Engineer: How does a small helical binder grip a site made largely of loops, where charged side chains mingle with exposed backbone and hydrophobic patches? The target is a phosphate ABC transporter substrate-binding protein from Alphaproteobacteria.

Target sequence: MYDWPEMRDATADLEAALQTALVDALGLTPSRILDWPEHLDLTEAWARPDVLLTQTCGYPLTHALSGKVRLLGAPHYAAPGCDGPRYCSQVVVRRDSPFEKLADLRGARAVFNNADSQSGMNALRHHVARLAEGKTFFSHVGASGGHRASLIAVAQGDADVAAIDAVCWDLACRVLPDLAIQLRPIDRTASVPGLPLITSLRFSDRQADLISETVVALFTAPETRRSRECLGIHGFSRLSVADYAPVLSMEREAAGLDYPVLA

Starting minibinder: SLKKLIEYLKKVDFDEDVFKKLGLSEDEYEQLLNFVDMAKNGSPYDYIEYWLEFLIEEFENNKAQELLKEMFKALEEDE

Co-folded model of the target and the binder:
């Protein structure tokens, strides 16, 4: 999910190590394990039976993918706002804007990456729901197609605020310093488990346990250290679908405050 | 067709007796149950075809191979 151009080599190296180890552990004919579908429906790609290992988002996991994939767990990312397998979103505005608190964003123009995003949509919806008091909170809400695109839109003044995945914000600070310097976070959203690793339902429970054990071993192994340090990965936690219940709770709480749609 | 495959799956009555006759490993049995469940619950044709191909490649048991190939034939039949 964090396959920005600047990280592509590190991602490819980690994917190759995972593929080799998983093929060996399961005794399989080699297949792609972190295949990034081109411009196709991601929900369809994530649920494909040929998936050995891929990464999705907590919102699709609890909605469109419910009962269609096997959850393994979440990586530990070394970014501000992350804690073990948990993360949040940074509420990001232009550095020169007058916004200091969440309430100051009333009437502002918001942008999110995708409508089915935990970090860009669900987290922001939940975060402003109490302040909205059942009314429209933003003057405009639009989709950008990605967290990187949302940051650009805010920096260029095409939007005023975006909720940005904390790992993506940290990545922008490291590899896009000219963009990041134009922006600042003013708040953090509630913490939930991070972007999960999933596999196909074609595997047995024992095979899924082997996949999880292999991931844990590789995410602490010396041979992946360079790739992991570049990507900010320092571990992995096995998680259950129940651990992702907060994603559903955030949606239900916003709806219960008469704010079911980010607006 | 998925219809023909589902008809075949119901005819086989995939239960403990089928397991005993085929001599499946615990992994193979669970993988077949997962497949049958997803085939009956509206998975797309291409997903089911791909999944059957993986099972045929991965299973070592000769009797299970015969069953999987019959499933594939049923999938390929016109309605």
């Amino acid at each position: 999910m964090y396959d920005w151009p600047e990280m592509r080599d590190a991602t490819a190296d980690l994917e190759a190590a995972l593929q080799t180890a998983l093929v060996d552990a399961l005794g399989l004919t080699p297949s792609r394990i972190l295949d990034w579908p081109e411009h196709l429906d991601l929900t369809e790609a994530w649920a494909r039976p040929d998936v050995l290992l891929t990464q999705t988002c907590g919102y699709p996991l609890t909605h469109a993918l419910s009962g269609k994939v096997r959850l393994l767990g979440a990586p530990h990312y070394a970014a501000p706002g992350c804690d073990g397998p948990r993360y949040c979103s940074q509420v990001v505005v232009r550095r020169d804007s007058p916004f200091e608190k969440l309430a100051d964003l009333r009437g502002a123009r918001a942008v999110f990456n995708n409508a089915d995003s935990q970090s860009g949509m669900n987290a922001l919806r939940h975060h402003v729901a109490r302040l909205a008091e059942g009314k429209t909170f933003f003057s405009h809400v639009g989709a950008s197609g990605g967290h990187r695109a949302s940051l650009i839109a805010v920096a260029q003044g095409d939007a005023d605020v975006a909720a940005i995945d904390a790992v993506c914000w940290d990545l922008a600070c490291r590899v896009l310093p000219d963009l990041a310097i134009q922006l600042r976070p003013i708040d953090r959203t509630a913490s939930v488990p991070g972007l999960p690793l999933i596999t196909s339902l074609r595997f047995s429970d024992r095979q899924a346990d082997l996949i999880s054990e292999t991931v844990v071993a590789l995410f602490t192994a010396p041979e992946t250290r360079r790739s992991r340090e570049c990507l900010g990965i320092h571990g992995f936690s096995r998680l259950s679908v129940a651990d992702y219940a907060p994603v559903l709770s955030m949606e239900r709480e916003a709806a219960g405050l008469d704010y079911p749609v980010l607006a | 067709s998925l219809k023909k495959l589902i008809e075949y799956l119901k005819k086989v009555d995939f239960d403990e007796d089928v397991f005993k006759k085929l001599g499946l490993s615990e992994d193979e049995y669970e993988q077949l149950l997962n497949f049958v469940d997803m085939a009956k619950n509206g998975s797309p044709y291409d997903y089911i075809e791909y999944w059957l191909e993986f099972l045929i490649e991965e299973f070592e048991n000769n009797k299970a191979q015969e069953l999987l190939k019959e499933m594939f034939k049923a999938l390929e039949e016109d309605e």

Analyst: Every structure and binding outcome here is computed, with none measured in the lab. Initially, binder helix 3 lies along target residues 201 to 207, while helix 4 covers target residues 44 to 50 and reaches Arg202.

Engineer: What does Glu30Arg do in helix 3?

Analyst: Predicted affinity decreases sharply. Glu30 rests against the target's Ser204 and Asp205, hydrogen bonding to the latter's backbone despite their like charges. Arginine looks complementary but yields no reliable pose, perhaps because it cannot accept that hydrogen bond and needs more room.

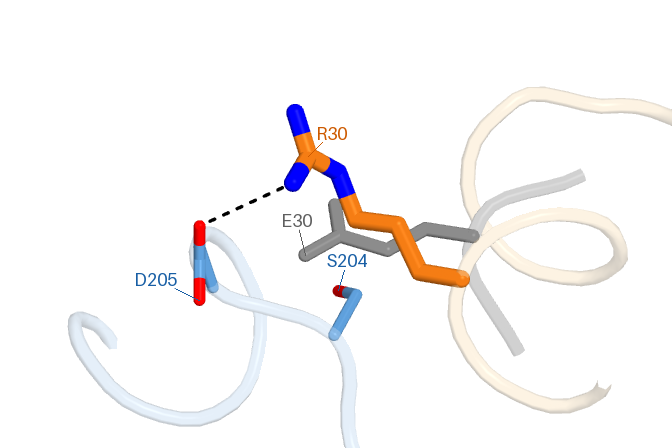
Glu30Arg beside target Ser204 and Asp205, with the old side chain gray, the new one orange and the target blue. The close-ups each come from a single predicted structure, whose polar contacts are dashed; the description keeps to bonds found in a majority of the models.

Engineer: And Glu30Pro with Tyr47Trp in helix 4?

Analyst: The pair ranks far worse, with no dependable placement. Tyr47 originally bonds to the backbone of target Glu44 and touches Ala47, Arg48 and Pro49. Tryptophan lacks its hydroxyl, and proline may distort helix 3; either could be responsible.

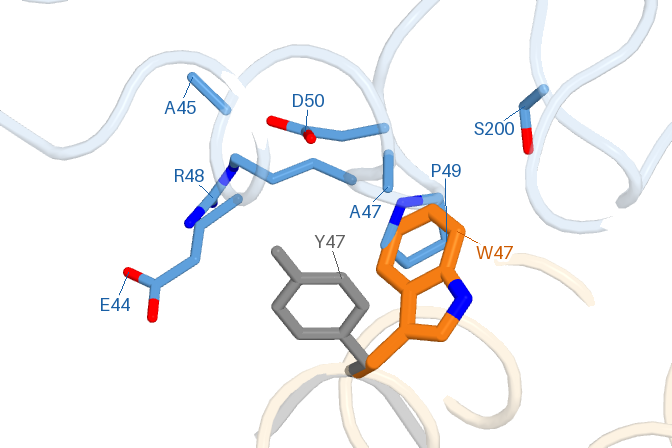
Tyr47Trp laid onto the earlier pose, near target Glu44, Ala47, Arg48 and Pro49.

Engineer: What about Asn34Gln in helix 3?

Analyst: It is predicted to be very harmful. Asn34 hydrogen bonds to the backbone of target Leu201. Glutamine keeps the amide but leaves the pose uncertain, suggesting that one extra carbon spoils the reach.

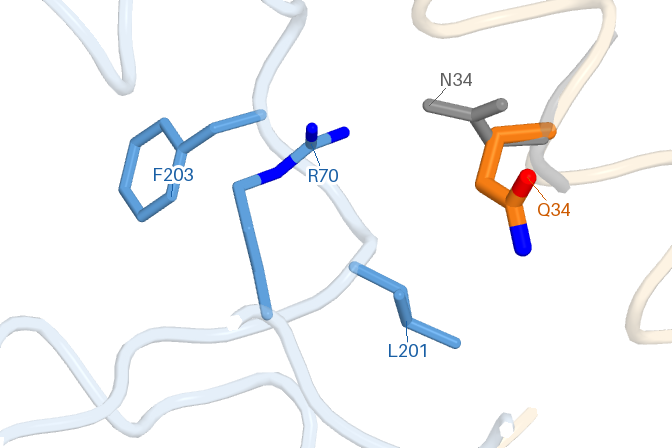
Asn34Gln laid onto the earlier pose, near target Arg70, Leu201 and Phe203.

Engineer: How does Glu30Ser fare?

Analyst: It ranks about level and is not kept. Serine makes no lasting target contact, and binder Asp27 loses its bond to target Ser204, while binder Tyr50 and Phe54 gain contacts with Arg202 and Phe203, respectively. Glutamate's bond is apparently dispensable when the replacement is small.

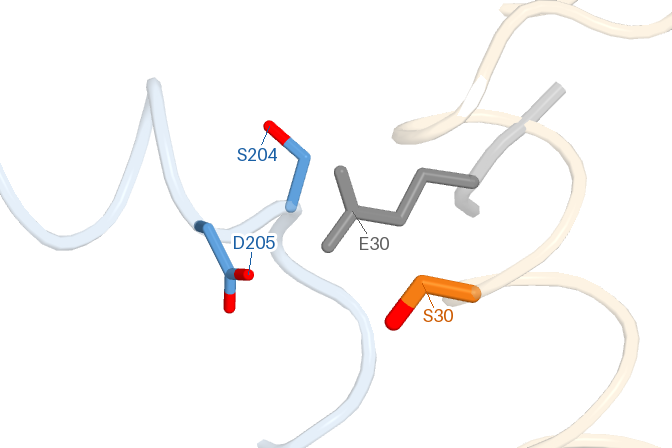
Glu30Ser beside target Ser204 and Asp205.

Engineer: And Phe54Ala in helix 4?

Analyst: It is predicted to be harmless, without displacing the incumbent. The ring lies against target Pro49, Asp50 and Arg202, whereas alanine only grazes Arg202. Binder Gln31 also loses its contacts, so the structure doesn't explain the tolerance.

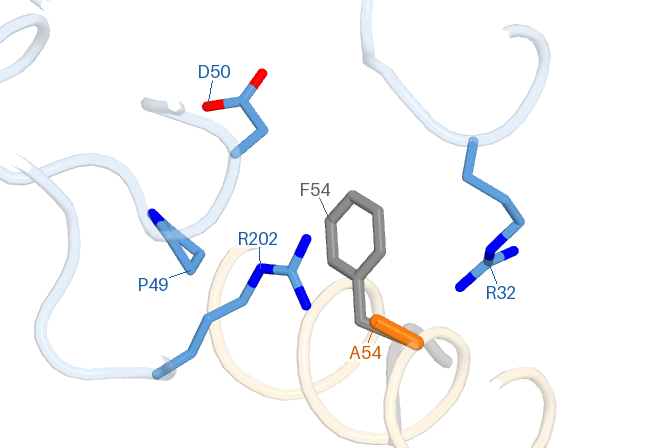
Phe54Ala with target Arg32, Pro49, Asp50 and Arg202.

Engineer: What does the next step, Glu30His, give?

Analyst: Computed binding goes down steeply. No trustworthy pose replaces glutamate's fit against target Ser204 and Asp205. Since serine is tolerated, awkward bulk seems a likelier cause than lost charge.

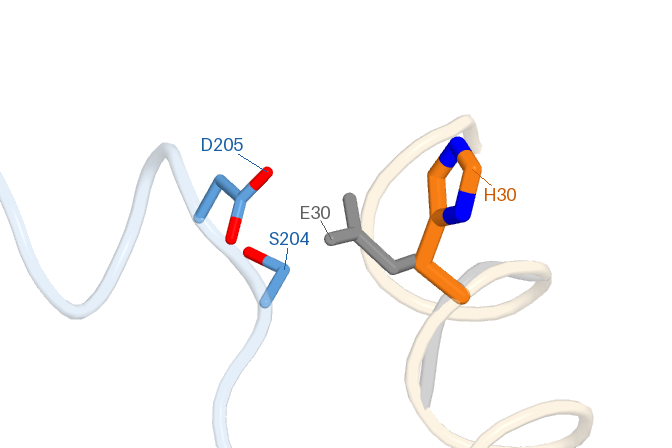
Glu30His laid onto the earlier pose, beside target Ser204 and Asp205.

Engineer: Suppose Met38Asn in helix 3 joins Tyr50Asn and Phe54Asp in helix 4?

Analyst: That comes out far behind in the prediction, without a settled pose. Met38 touches target Leu201, Tyr50 brushes Arg48 and Pro49, and Phe54 covers Pro49. Three short polar replacements remove hydrophobic surface, and aspartate may repel target Asp50, but their effects can't be separated.

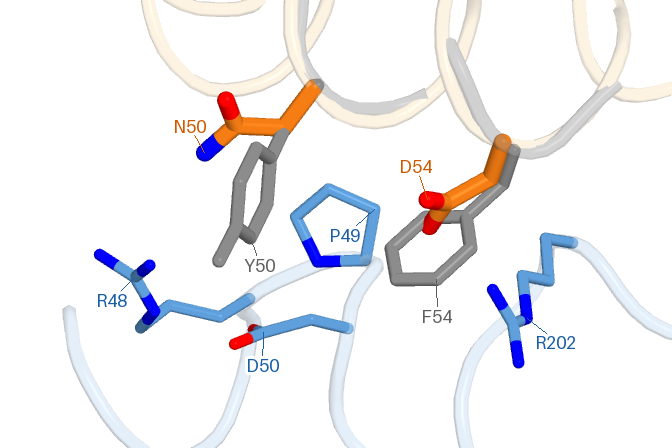
Phe54Asp and Tyr50Asn laid onto the earlier pose, near target Arg48, Pro49, Asp50 and Arg202.

Engineer: And Gln31Ala in helix 3?

Analyst: Predicted affinity increases, making this the incumbent. Glutamine bonds to the backbone of target Arg202 and touches Phe203; alanine simply sits against Arg202. Binder Tyr50 gains hydrogen bonds to target Arg48 and Asp50, Tyr47 switches its backbone bond from target Glu44 to Ala47, and Met38 leaves Leu201. The smaller residue may let both helices settle differently.

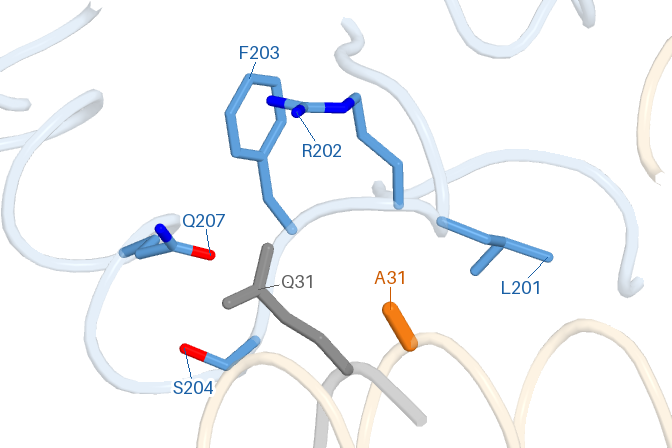
Gln31Ala beside target Leu201, Arg202, Phe203 and Ser204.

Engineer: On that design, what does Phe54Tyr do?

Analyst: It ranks much worse, and the pose becomes unreliable. Only a hydroxyl is added to the ring lying against target Pro49, Asp50 and Arg202. That group may crowd the site or be costly to bury.

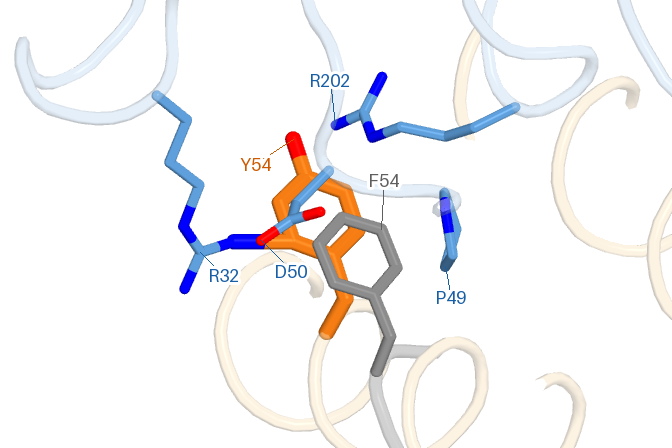
Phe54Tyr with target Arg32, Pro49, Asp50 and Arg202.

Engineer: How about Ser43Asn in a loop, with Glu57Gln in helix 4?

Analyst: Together they are predicted to be helpful, and both carry forward. Position 43 skims target Lys68 either way. Glu57 has no stable contact, but glutamine meets target Ser31 and Arg32, bonding to the latter's backbone. An amide can donate hydrogen bonds where a carboxylate cannot, a plausible benefit, though neither change is isolated.

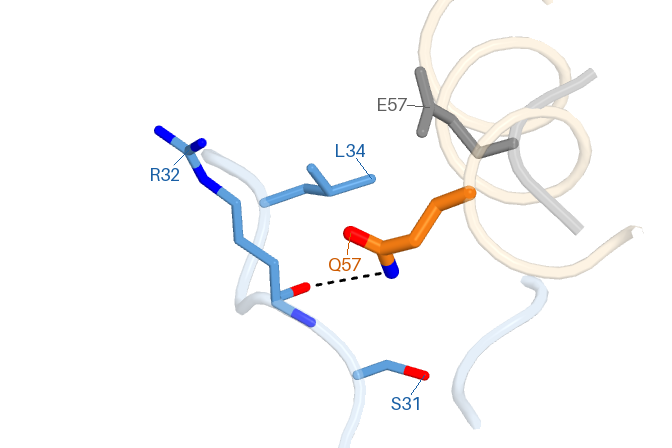
Glu57Gln beside target Ser31, Arg32 and Leu34.

Engineer: What follows from Glu30Leu with Phe54Tyr?

Analyst: Predicted affinity decreases greatly, and no convincing pose emerges. In the incumbent, Glu30 also forms a salt bridge with target Arg70, which leucine cannot make. Phe54 now touches target Leu34 too. Tyrosine's earlier showing means it could account for the drop alone.

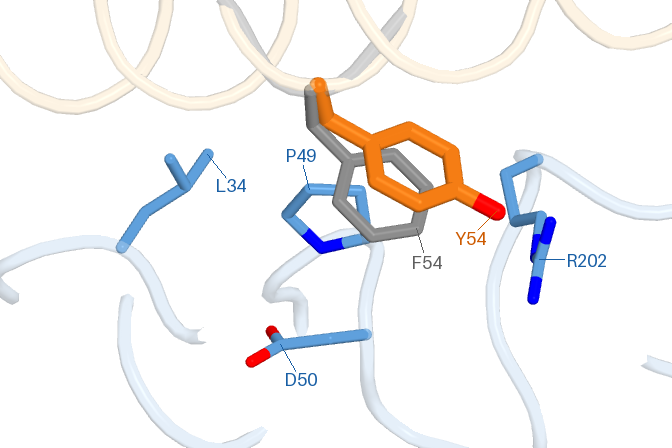
Phe54Tyr laid onto the earlier pose, near target Leu34, Pro49, Asp50 and Arg202.

Engineer: And Met38Leu, with Glu53Gln in helix 4 and Glu76Lys in helix 5?

Analyst: This comes out ahead in the prediction and becomes the incumbent. Leucine nestles against target Lys68 and Leu201, where methionine no longer holds a contact. Position 53 still just grazes target Leu34, position 76 makes no steady contact, and binder Tyr47 leaves target Leu40. Hydrophobic packing may explain the gain, but so may reduced negative charge.

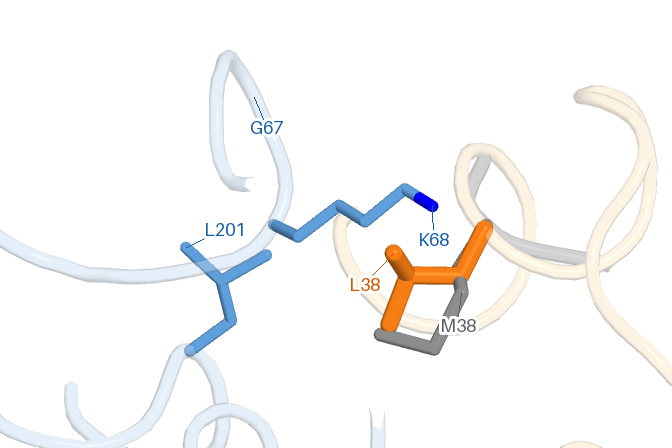
Met38Leu beside target Gly67, Lys68 and Leu201.

Engineer: What about Leu38Phe, Phe54Leu and Gln57Met?

Analyst: Computed binding goes down heavily, with no credible pose. A larger ring replaces the leucine at target Lys68 and Leu201, the ring over Pro49 disappears, and methionine cannot reproduce glutamine's bond to Arg32. Any of these could contribute.

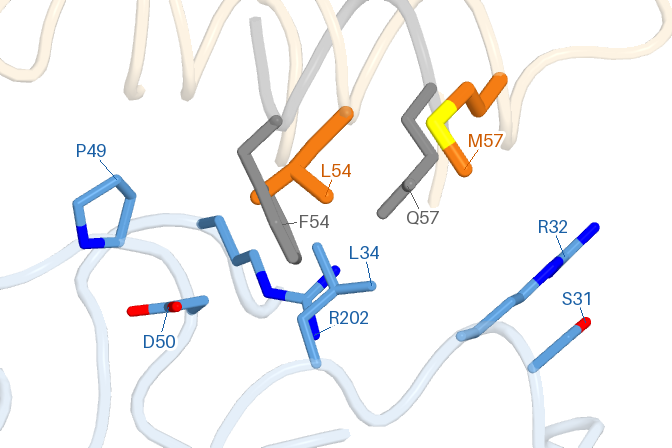
Phe54Leu and Gln57Met with target Ser31, Arg32, Leu34, Pro49, Asp50 and Arg202.

Engineer: How does Tyr47Gln with Phe54Tyr rank?

Analyst: Far worse. Tyr47 contacts target Trp36, Glu44 and Ala47, but glutamine only brushes the last two and loses the backbone bond. Tyr54 retains the ring's contacts, adds Leu34 and bonds to Arg202. Meanwhile, binder Glu30 loses its salt bridge and binder Pro44 leaves target Leu40 and Glu44. A new hydrogen bond need not mean a better interface.

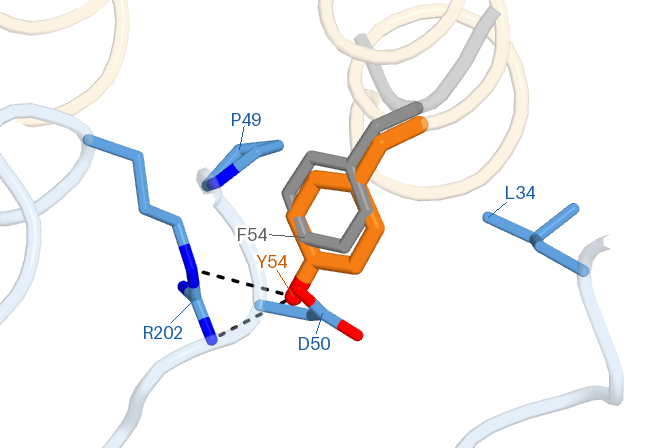
Phe54Tyr with target Leu34, Pro49, Asp50 and Arg202.

Engineer: And Asp17Glu in helix 2, with Glu49Ala in helix 4?

Analyst: They are predicted to be harmless, and the incumbent stays. Neither position engages the target steadily before or after, which fits the flat result.

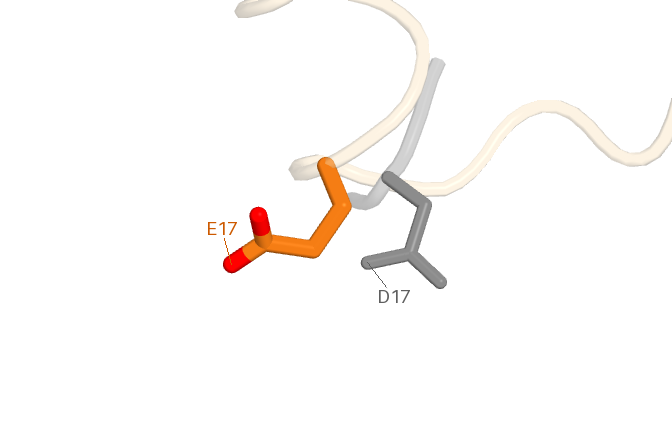
Asp17Glu, with no target residue close enough to draw.

Engineer: What do Asp46Thr and Tyr50Ile do in helix 4?

Analyst: Predicted affinity decreases. Threonine gives up Asp46's contact with target Pro37 and hydrogen bond to His39. Tyr50 spans target Leu34 through Pro37, plus Pro49 and Asp50, and bonds to Arg48 and Asp50; isoleucine retains only the prolines. Binder Glu30's salt bridge and Pro44's contacts also vanish. Both changes probably cost something, in unknown shares.

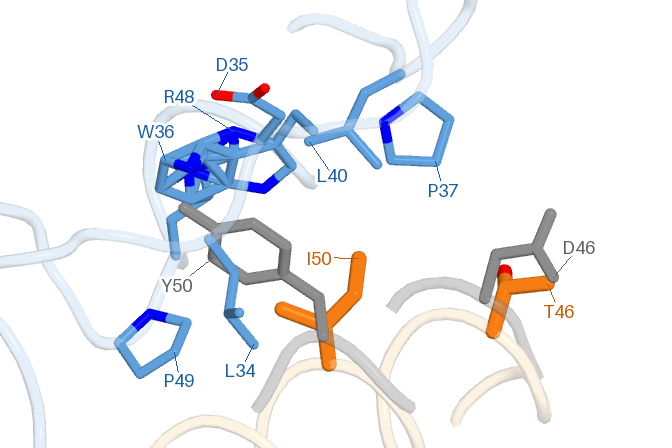
Tyr50Ile and Asp46Thr near target Leu34, Trp36, Pro37, Arg48 and Pro49.

Engineer: Which design stands best overall?

Analyst: The one carrying Gln31Ala, Met38Leu, Ser43Asn, Glu53Gln, Glu57Gln and Glu76Lys. It ranks far better than the start, with a confidently predicted interface in which Asn43 now bonds to target Lys68.

Best sequence: SLKKLIEYLKKVDFDEDVFKKLGLSEDEYEALLNFVDLAKNGNPYDYIEYWLQFLIQEFENNKAQELLKEMFKALKEDE

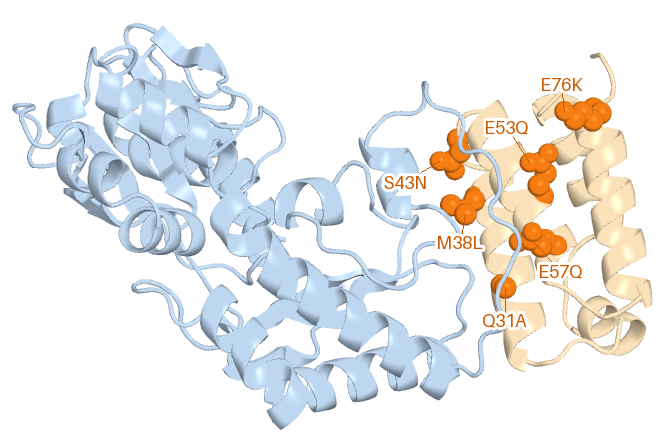
The final complex, with the target pale blue, the binder pale orange and changed side chains as orange spheres.

Engineer: So what does this target want?

Analyst: On binder helix 3, the predictions favor small alanine at 31 against target Arg202 and short asparagine at 34 for Leu201's backbone. The best design also places Leu38 against Lys68 and Leu201, and acidic Asp27 and Glu30 opposite Arg206 and Arg70.

On helix 4, they favor an aromatic face of Tyr47, Tyr50, Trp51 and Phe54 around the target's Trp36, Pro49 and Arg202. Polar partners flank it: Asp46 for His39, Gln57 for Arg32's backbone and Glu58 for Arg202. Several of these preferences rest on contacts or combined changes alone.

The predictions argue against arginine or histidine at binder position 30, glutamine at 34 and tyrosine at 54, even though the starting design tolerates serine at 30 and alanine at 54.